Mutating a nanobody against an HPr family phosphocarrier protein

The target was the HPr family phosphocarrier protein from Alicyclobacillus fastidiosus.

Target sequence: MFRKKVTVHETSLTHQEASQIVREAHRFSSDIYIEKGNKTASAKSVLGLIALMISPGETVTVAASGTDAGLAVQSISTLLEK

Starting nanobody, numbered sequentially along the chain: QVQLVETGGGSVQAGDSLTLSCAASERISSFNVVGWYRQVPGKEREPVAALWIEDGSTNYADSVEGRFTISRDNAKNTMYLRMSSLKPEDTAVYYCAASRLDRDGKEYYYWGQGTQVTVSS

The two are predicted to dock like this:
Amino acid sequence: MFRKKVTVHETSLTHQEASQIVREAHRFSSDIYIEKGNKTASAKSVLGLIALMISPGETVTVAASGTDAGLAVQSISTLLEK
Amino acid sequence: QVQLVETGGGSVQAGDSLTLSCAASERISSFNVVGWYRQVPGKEREPVAALWIEDGSTNYADSVEGRFTISRDNAKNTMYLRMSSLKPEDTAVYYCAASRLDRDGKEYYYWGQGTQVTVSS
């Protein structure tokens, strides 16, 4: 399991922004999750990501498990930070 | 095809309560996340309340925390949004939504047609 804390800079996760994250997540075979407090959503679920209601400046954790998990965490973290 | 049908919208006064219902054509246990969203003209849909099916955890927008409650009745395949202490700012079209993930992680998600809630001062 790879985990990285990320500060979200500009994203109120609208449908459009969540779709972008989901498209990137699908490039990886790993299971990928975003954690905010005690809430967790699959990075492959648009409605799940929107349901986290992440505000700009919040800190979340990107977590992944699988053969490409390190690359997956890095890629999704980059999208959330910018 | 999964169908979601909202009922219970209407016009009320500030301070009133209103309960929205969302009837699903399939078992709620088959979804990954279900929830209520709202849209004011000129803005994108925003989440109001969400419930994750696997563990039953919920999340609420800051603007409704403590006033709104999402719940479900699995036997009736229906989920609810109980809204209390309504404010004019709660005026919007409210949508029920649900998603399901398949074994490959592909998401299928569904929206209802929306129900109008109008809160007058």

Every structure and binding outcome described here was predicted by computation, and none was measured.

Due to V33G+G105A, the predicted interaction was severely undermined relative to the starting design. The binder's Val33, in CDR1, had rested against target Leu47, while Gly105, in CDR3, only grazed target His26 and Lys44. The variant had no reliable bound arrangement. Stripping a nonpolar side chain away from Leu47 was a plausible cause, though the two mutations were not separated.

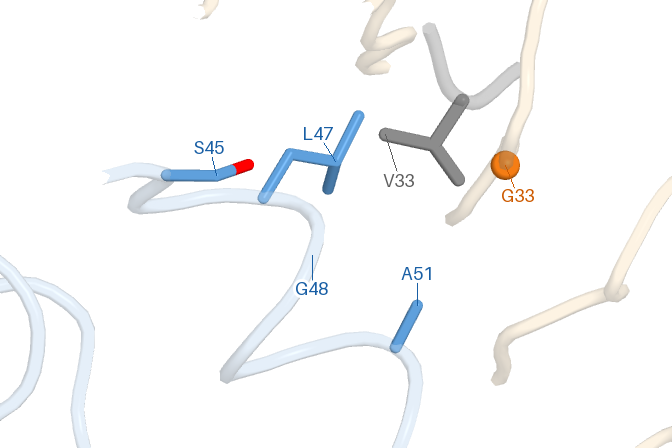
V33G, with the old side chain in gray, the new residue in orange and target Ser45, Leu47, Gly48 and Ala51 in blue. Only one of the repeated predictions is pictured each time, with dashes for its possible hydrogen bonds; the text follows the consensus of the predictions, so the two can differ.

Computed for E107G: far weaker binding to the target. Glu107, in the binder's CDR3, had hydrogen-bonded to target Ser45 and to the backbone of Val46 and Leu47, where a helix begins. A carboxylate suits the exposed amide groups at such a helix end. Glycine offers no equivalent, which probably explained why no convincing complex emerged.

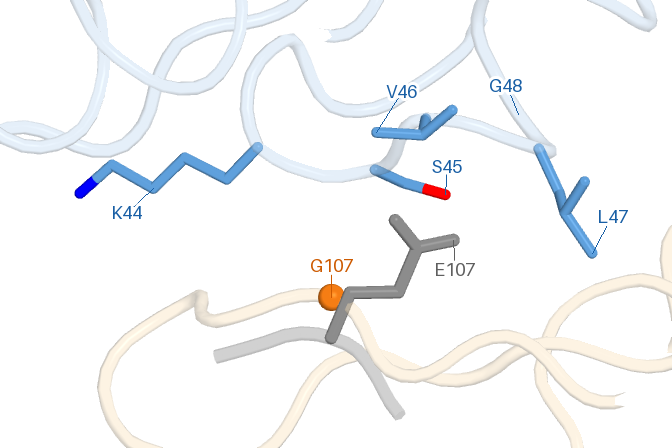
E107G laid onto the earlier design's pose, beside target Ser45, Val46 and Leu47.

When V33F+W52R was introduced, the modelled complex was much weaker, with no trustworthy placement of the binder. Its CDR2 residue Trp52 had covered target Ala51 and Leu52 and hydrogen-bonded to the Thr40 backbone. Arginine would bring a charge to that nonpolar patch, and phenylalanine might crowd target Leu47. Either could have been responsible.

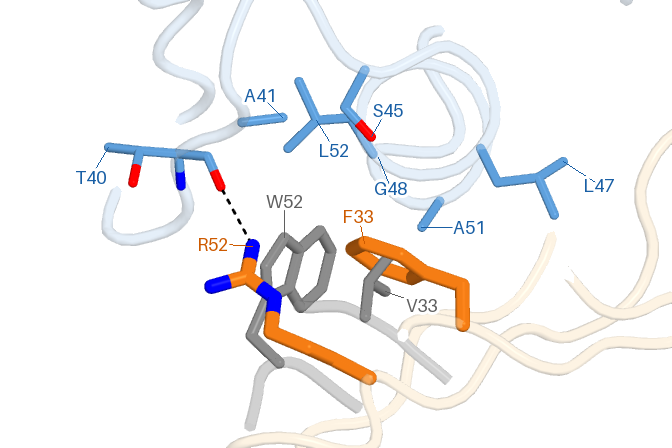
W52R and V33F with target Thr40, Leu47, Ala51 and Leu52.

Due to S99K+Y109T, the computed interaction was badly undermined. Both original CDR3 residues had touched target Leu47, and Tyr109 had also hydrogen-bonded to target His15. The new contacts could not be resolved, but a long, charged lysine and a short threonine seemed a poor pair for enclosing a leucine.

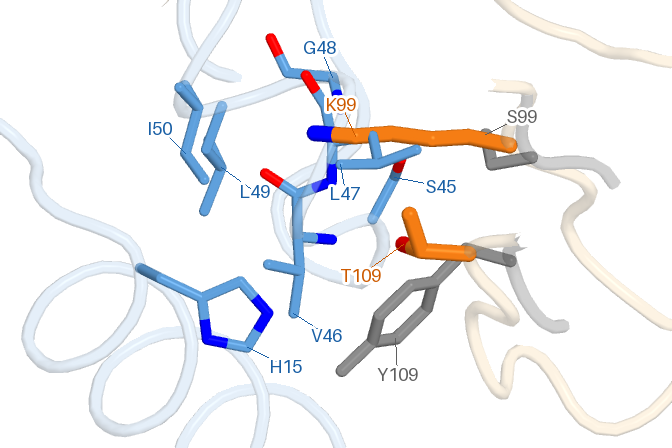
S99K+Y109T superimposed on the earlier pose, near target His15, Val46 and Leu47.

Computed for S99Y+G105L: much weaker binding, without a dependable docking geometry. Both mutations enlarged small binder residues, Ser99 against target Leu47 and Gly105 at the fringe near target His26 and Lys44. Crowding was a reasonable inference, though it could not be assigned to one site. The starting design remained the incumbent.

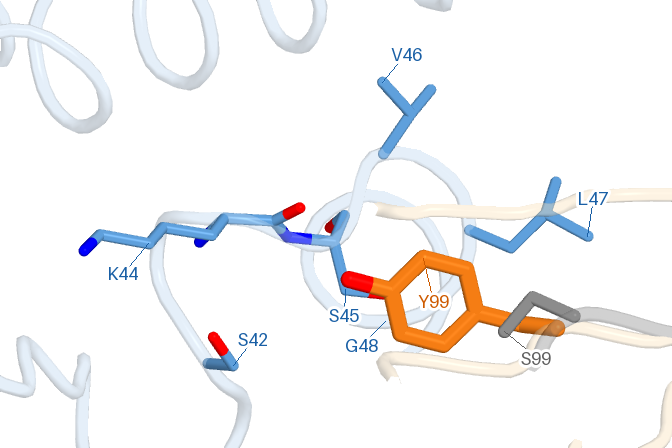
S99Y laid onto the earlier pose, with target Ser45, Val46 and Leu47.

When S57A+Y109M was introduced, the predicted complex was tighter. Binder position 109 gave up its hydrogen bond to target His15, but methionine lay against both Val46 and Leu47, a nonpolar pair well suited to its flexible side chain. In CDR2, Ser57 had only brushed target Lys39, and Ala57 made no persistent contact. Elsewhere, binder Asn32 gained a hydrogen bond to target Ser45, and the backbone of binder Thr58 lost one to target Lys39. The methionine packing offered one explanation, but the gain belonged to the pair. This variant became the incumbent.

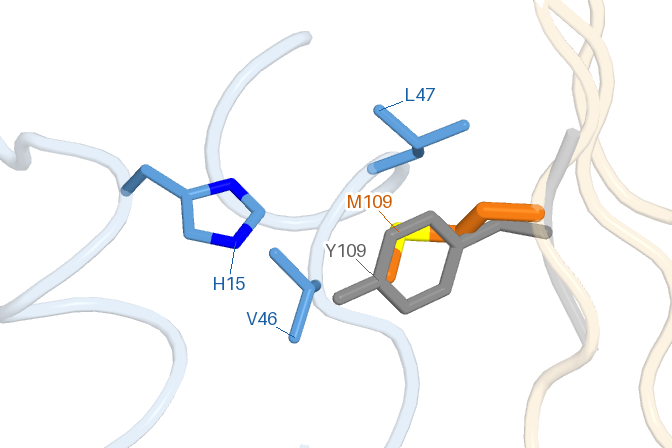
Y109M beside target His15, Val46 and Leu47.

Due to V33Y+M109F, the modelled interaction was heavily undermined. The binder's Val33 and Met109 had both contacted target Leu47, with Met109 also reaching Val46. Two rigid rings may have been too much for the space around that leucine, although the variant gave no credible structure in which to check this.

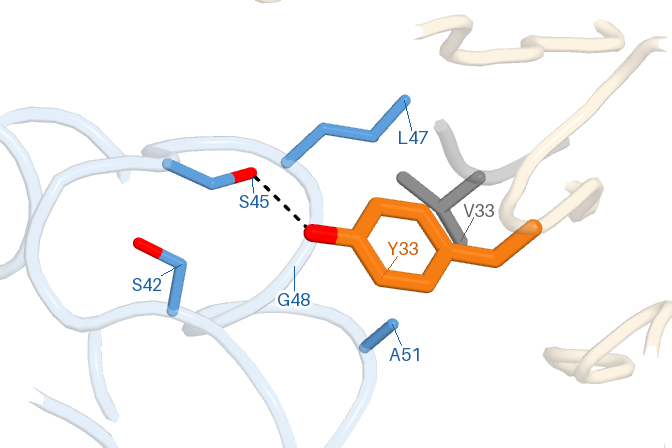
V33Y near target Ser45, Leu47, Gly48 and Ala51.

Computed for W52F: tighter binding to the target. In the incumbent, binder Trp52 had lain against target Lys39, Ala51 and Leu52, no longer making its original hydrogen bond. Phenylalanine kept those contacts and added Thr40. Binder Asp55 now hydrogen-bonded to the target's Thr40 backbone and binder Ala57 met target Asn38, while the bond from binder Asn32 to target Ser45 disappeared. The smaller ring apparently let CDR2 settle against the target while still covering the nonpolar patch. W52F was carried forward.

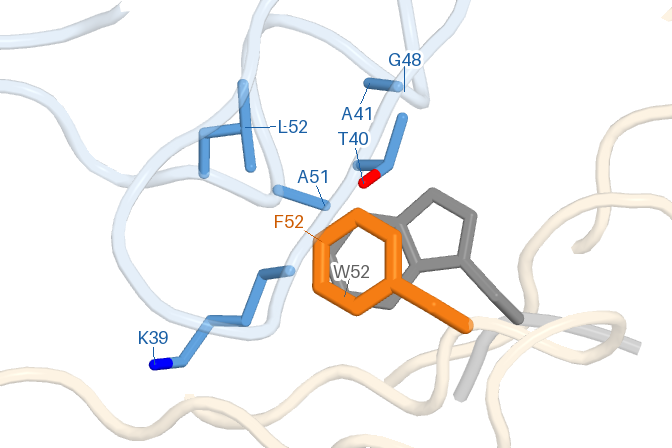
W52F with target Lys39, Thr40, Ala51 and Leu52.

When N32D+Y108E was introduced, the computed complex was tighter. Neither binder position, 32 in CDR1 or 108 in CDR3, held a steady target contact before or after. New packing appeared elsewhere, between binder Ala97 and target Leu47 and between binder Leu101 and target Lys44. The added negative charge might have complemented the target's lysines or shifted the loops, but direct contacts did not explain the result. Both mutations joined the incumbent.

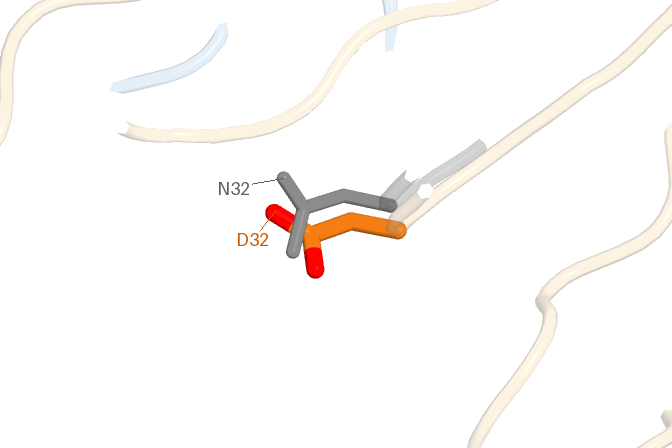
N32D, with no target residue close enough to be drawn.

Due to N59F, the predicted interaction was sharply undermined, leaving no well-defined complex. Asn59, in the binder's CDR2, had leaned on target Lys39 and hydrogen-bonded to the backbone of Ala51 and Leu52 at the end of the helix. A phenyl ring cannot make those bonds and needs more room, so this site appeared to call for a compact polar group.

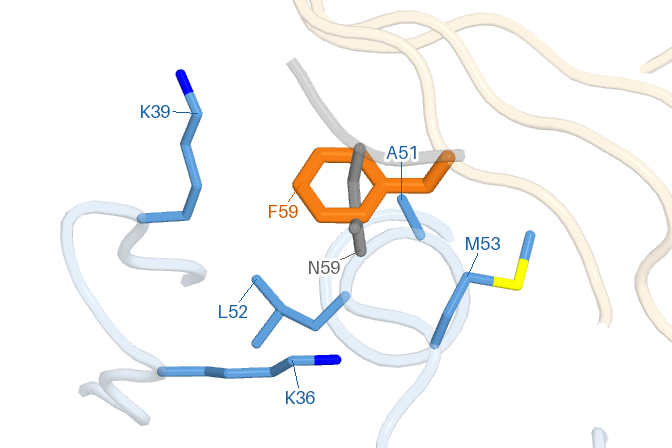
N59F near target Lys39, Ala51, Leu52 and Met53.

Computed for A97Y+G105F: weaker binding, though the binder still docked. In its CDR3, Tyr97 touched target Leu47 as alanine had, and Phe105 packed against target Lys44, which glycine had only skimmed. Binder Asn59 also reached target Met53. However, binder Val33 lost target Leu47, binder Pro47 lost target Met53, and binder Asp55 lost its hydrogen bond to target Thr40. The larger side chains seemed to have nudged the rest of the interface out of position, and the incumbent was kept.

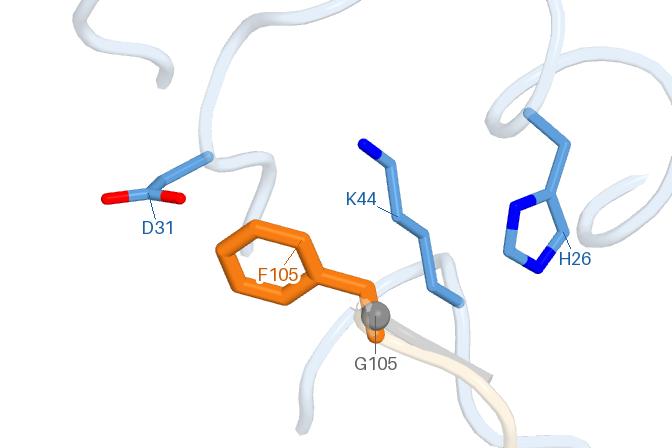
G105F with target His26, Asp31 and Lys44.

When A50M+N59Y was introduced, the modelled complex was far weaker and its geometry uncertain. In CDR2, binder Ala50 had sat against target Ala51, probably with little room for methionine. Tyrosine removed the asparagine that bonded to the target's Ala51 and Leu52 backbone. Given the result for N59F, that loss alone might have sufficed.

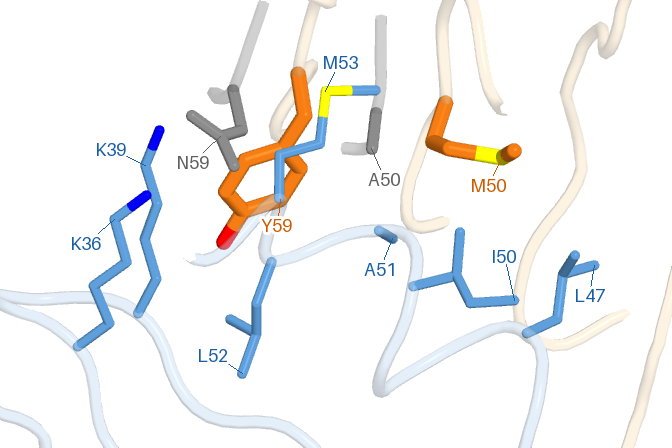
N59Y and A50M near target Lys39, Ile50, Ala51 and Leu52.

With V33T, the predicted interaction was essentially undisturbed. Binder Val33 had touched target Leu47, whereas threonine touched the neighbouring Gly48. The two side chains have similar size and branching, which suggested that shape mattered more here than a wholly nonpolar surface. With no clear gain, the incumbent retained valine.

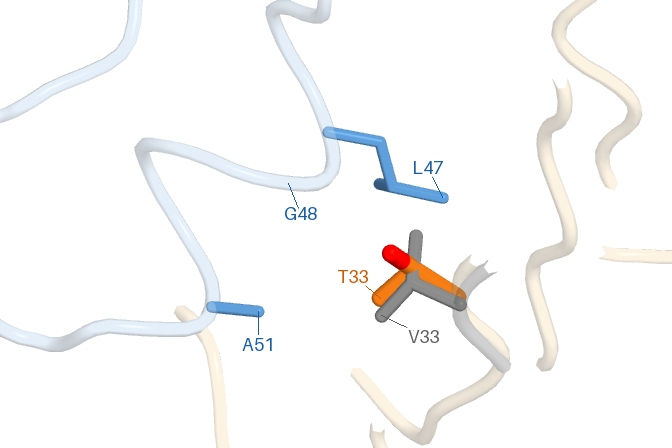
V33T beside target Leu47, Gly48 and Ala51.

Computed for E107Q: far weaker binding, with no reliable placement on the target. Glutamine has nearly the shape of the binder's Glu107 and can still form hydrogen bonds, but it is uncharged. Together with E107G, this pointed to the carboxylate itself as the group needed by target Ser45 and the backbone of Val46 and Leu47.

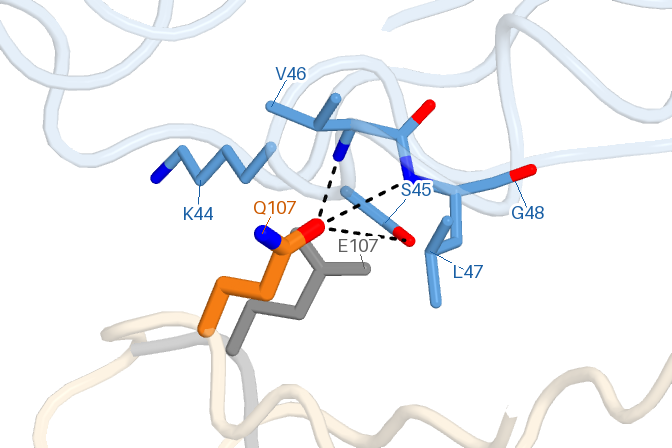
E107Q with target Ser45, Val46 and Leu47.

When S99Y+L101K was introduced, the predicted complex was much weaker, and no firm contacts could be assigned. In CDR3, binder Ser99 had adjoined target Leu47, and binder Leu101 had lain along target Lys44 and Ser45. Tyrosine may again have been too large, while the new lysine could have been repelled by Lys44.

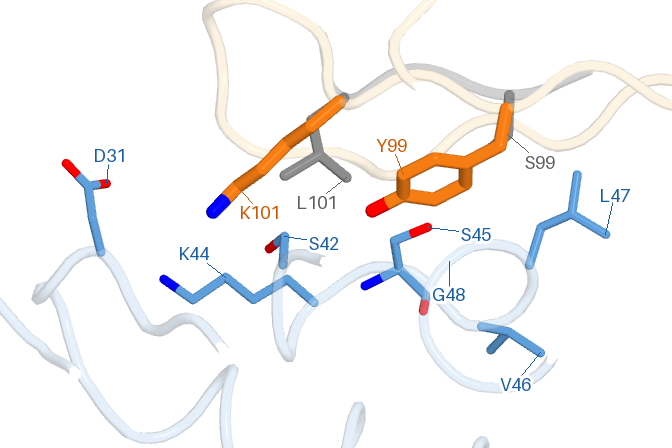
S99Y+L101K overlaid on the earlier pose, near target Lys44, Ser45 and Leu47.

Due to A50D, the computed interaction was severely undermined. Binder Ala50 had made a small nonpolar contact with target Ala51, and the aspartate variant found no convincing fit. Burying a charge without a partner was the likely penalty, perhaps compounded by the extra size.

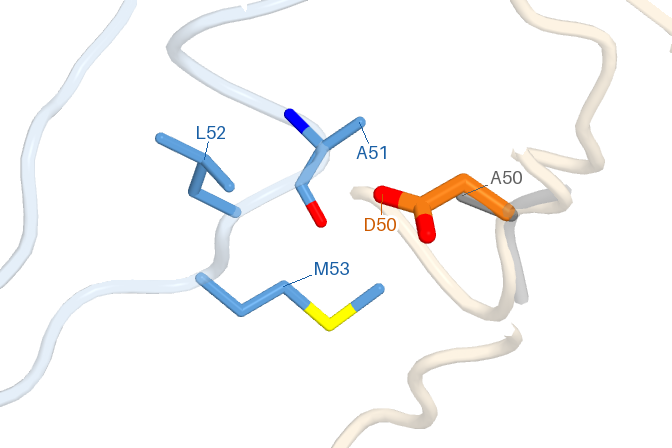
A50D laid onto the earlier pose, beside target Ala51, Leu52 and Met53.

Computed for S99I+E107L: far weaker binding, with the binder's position unresolved. Isoleucine added bulk where binder Ser99 had met target Leu47, and leucine could not reproduce the hydrogen bonds from binder Glu107 to target Ser45, Val46 and Leu47. The single mutations at 107 suggested that losing glutamate was enough, so the effect of S99I remained unknown.

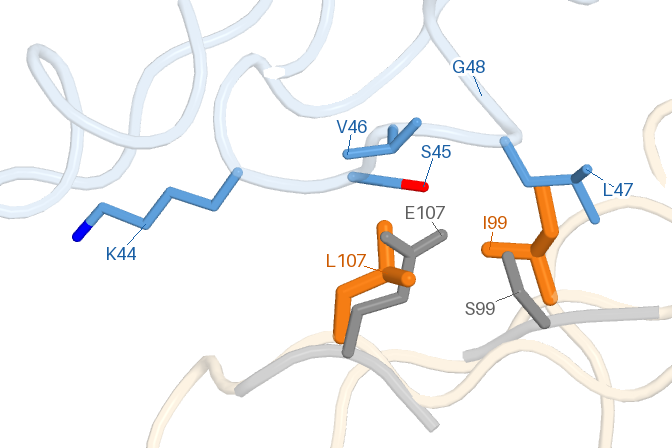
E107L and S99I superimposed on the earlier pose, with target Ser45, Val46 and Leu47.

The best design overall carried N32D+W52F+S57A+Y108E+Y109M. It was predicted to bind far better than the starting nanobody, and its interface was modelled with confidence.

Final sequence: QVQLVETGGGSVQAGDSLTLSCAASERISSFDVVGWYRQVPGKEREPVAALFIEDGATNYADSVEGRFTISRDNAKNTMYLRMSSLKPEDTAVYYCAASRLDRDGKEEMYWGQGTQVTVSS

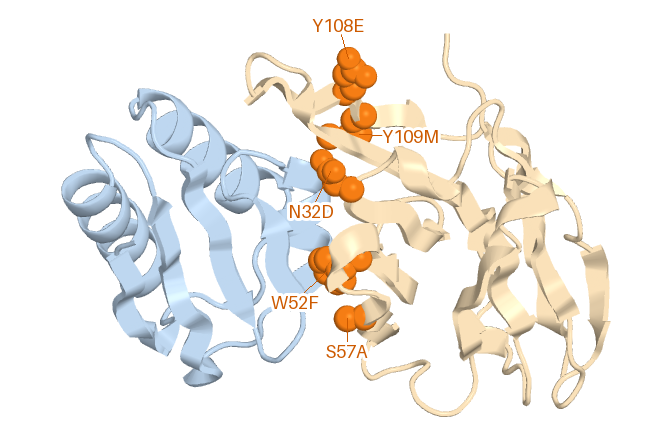
The whole final complex, with the target in pale blue, the binder in pale orange and side chains that differ from the start as orange spheres.

The predictions favored a binder that covered the target's short nonpolar helix, Val46 to Leu52, and hydrogen-bonded to the backbone at both ends. At the start of the helix, binder position 107 needed glutamate, for which even glutamine was no substitute. At the other end, position 59 did best with asparagine and fared badly with an aromatic ring.

Between those anchors, target Leu47 was surrounded by the binder's Val33, Ala97, Ser99 and Met109, along with framework Tyr37 and Trp111. The favored arrangement had valine or threonine at 33, small residues at 97 and 99, and flexible methionine at 109, although the evidence for the last three came only from paired mutations. Farther along, the binder's Ala50 fitted against target Ala51, its Pro47 covered target Ile50 and Met53, and phenylalanine served better than tryptophan at 52. Binder Asp55, Ala57 and Leu101 completed the rim.

The predictions argued against removing either polar anchor, adding bulk around target Leu47, or placing aspartate against target Ala51. Added negative charge was accommodated at binder positions 32 and 108, outside the direct contact surface.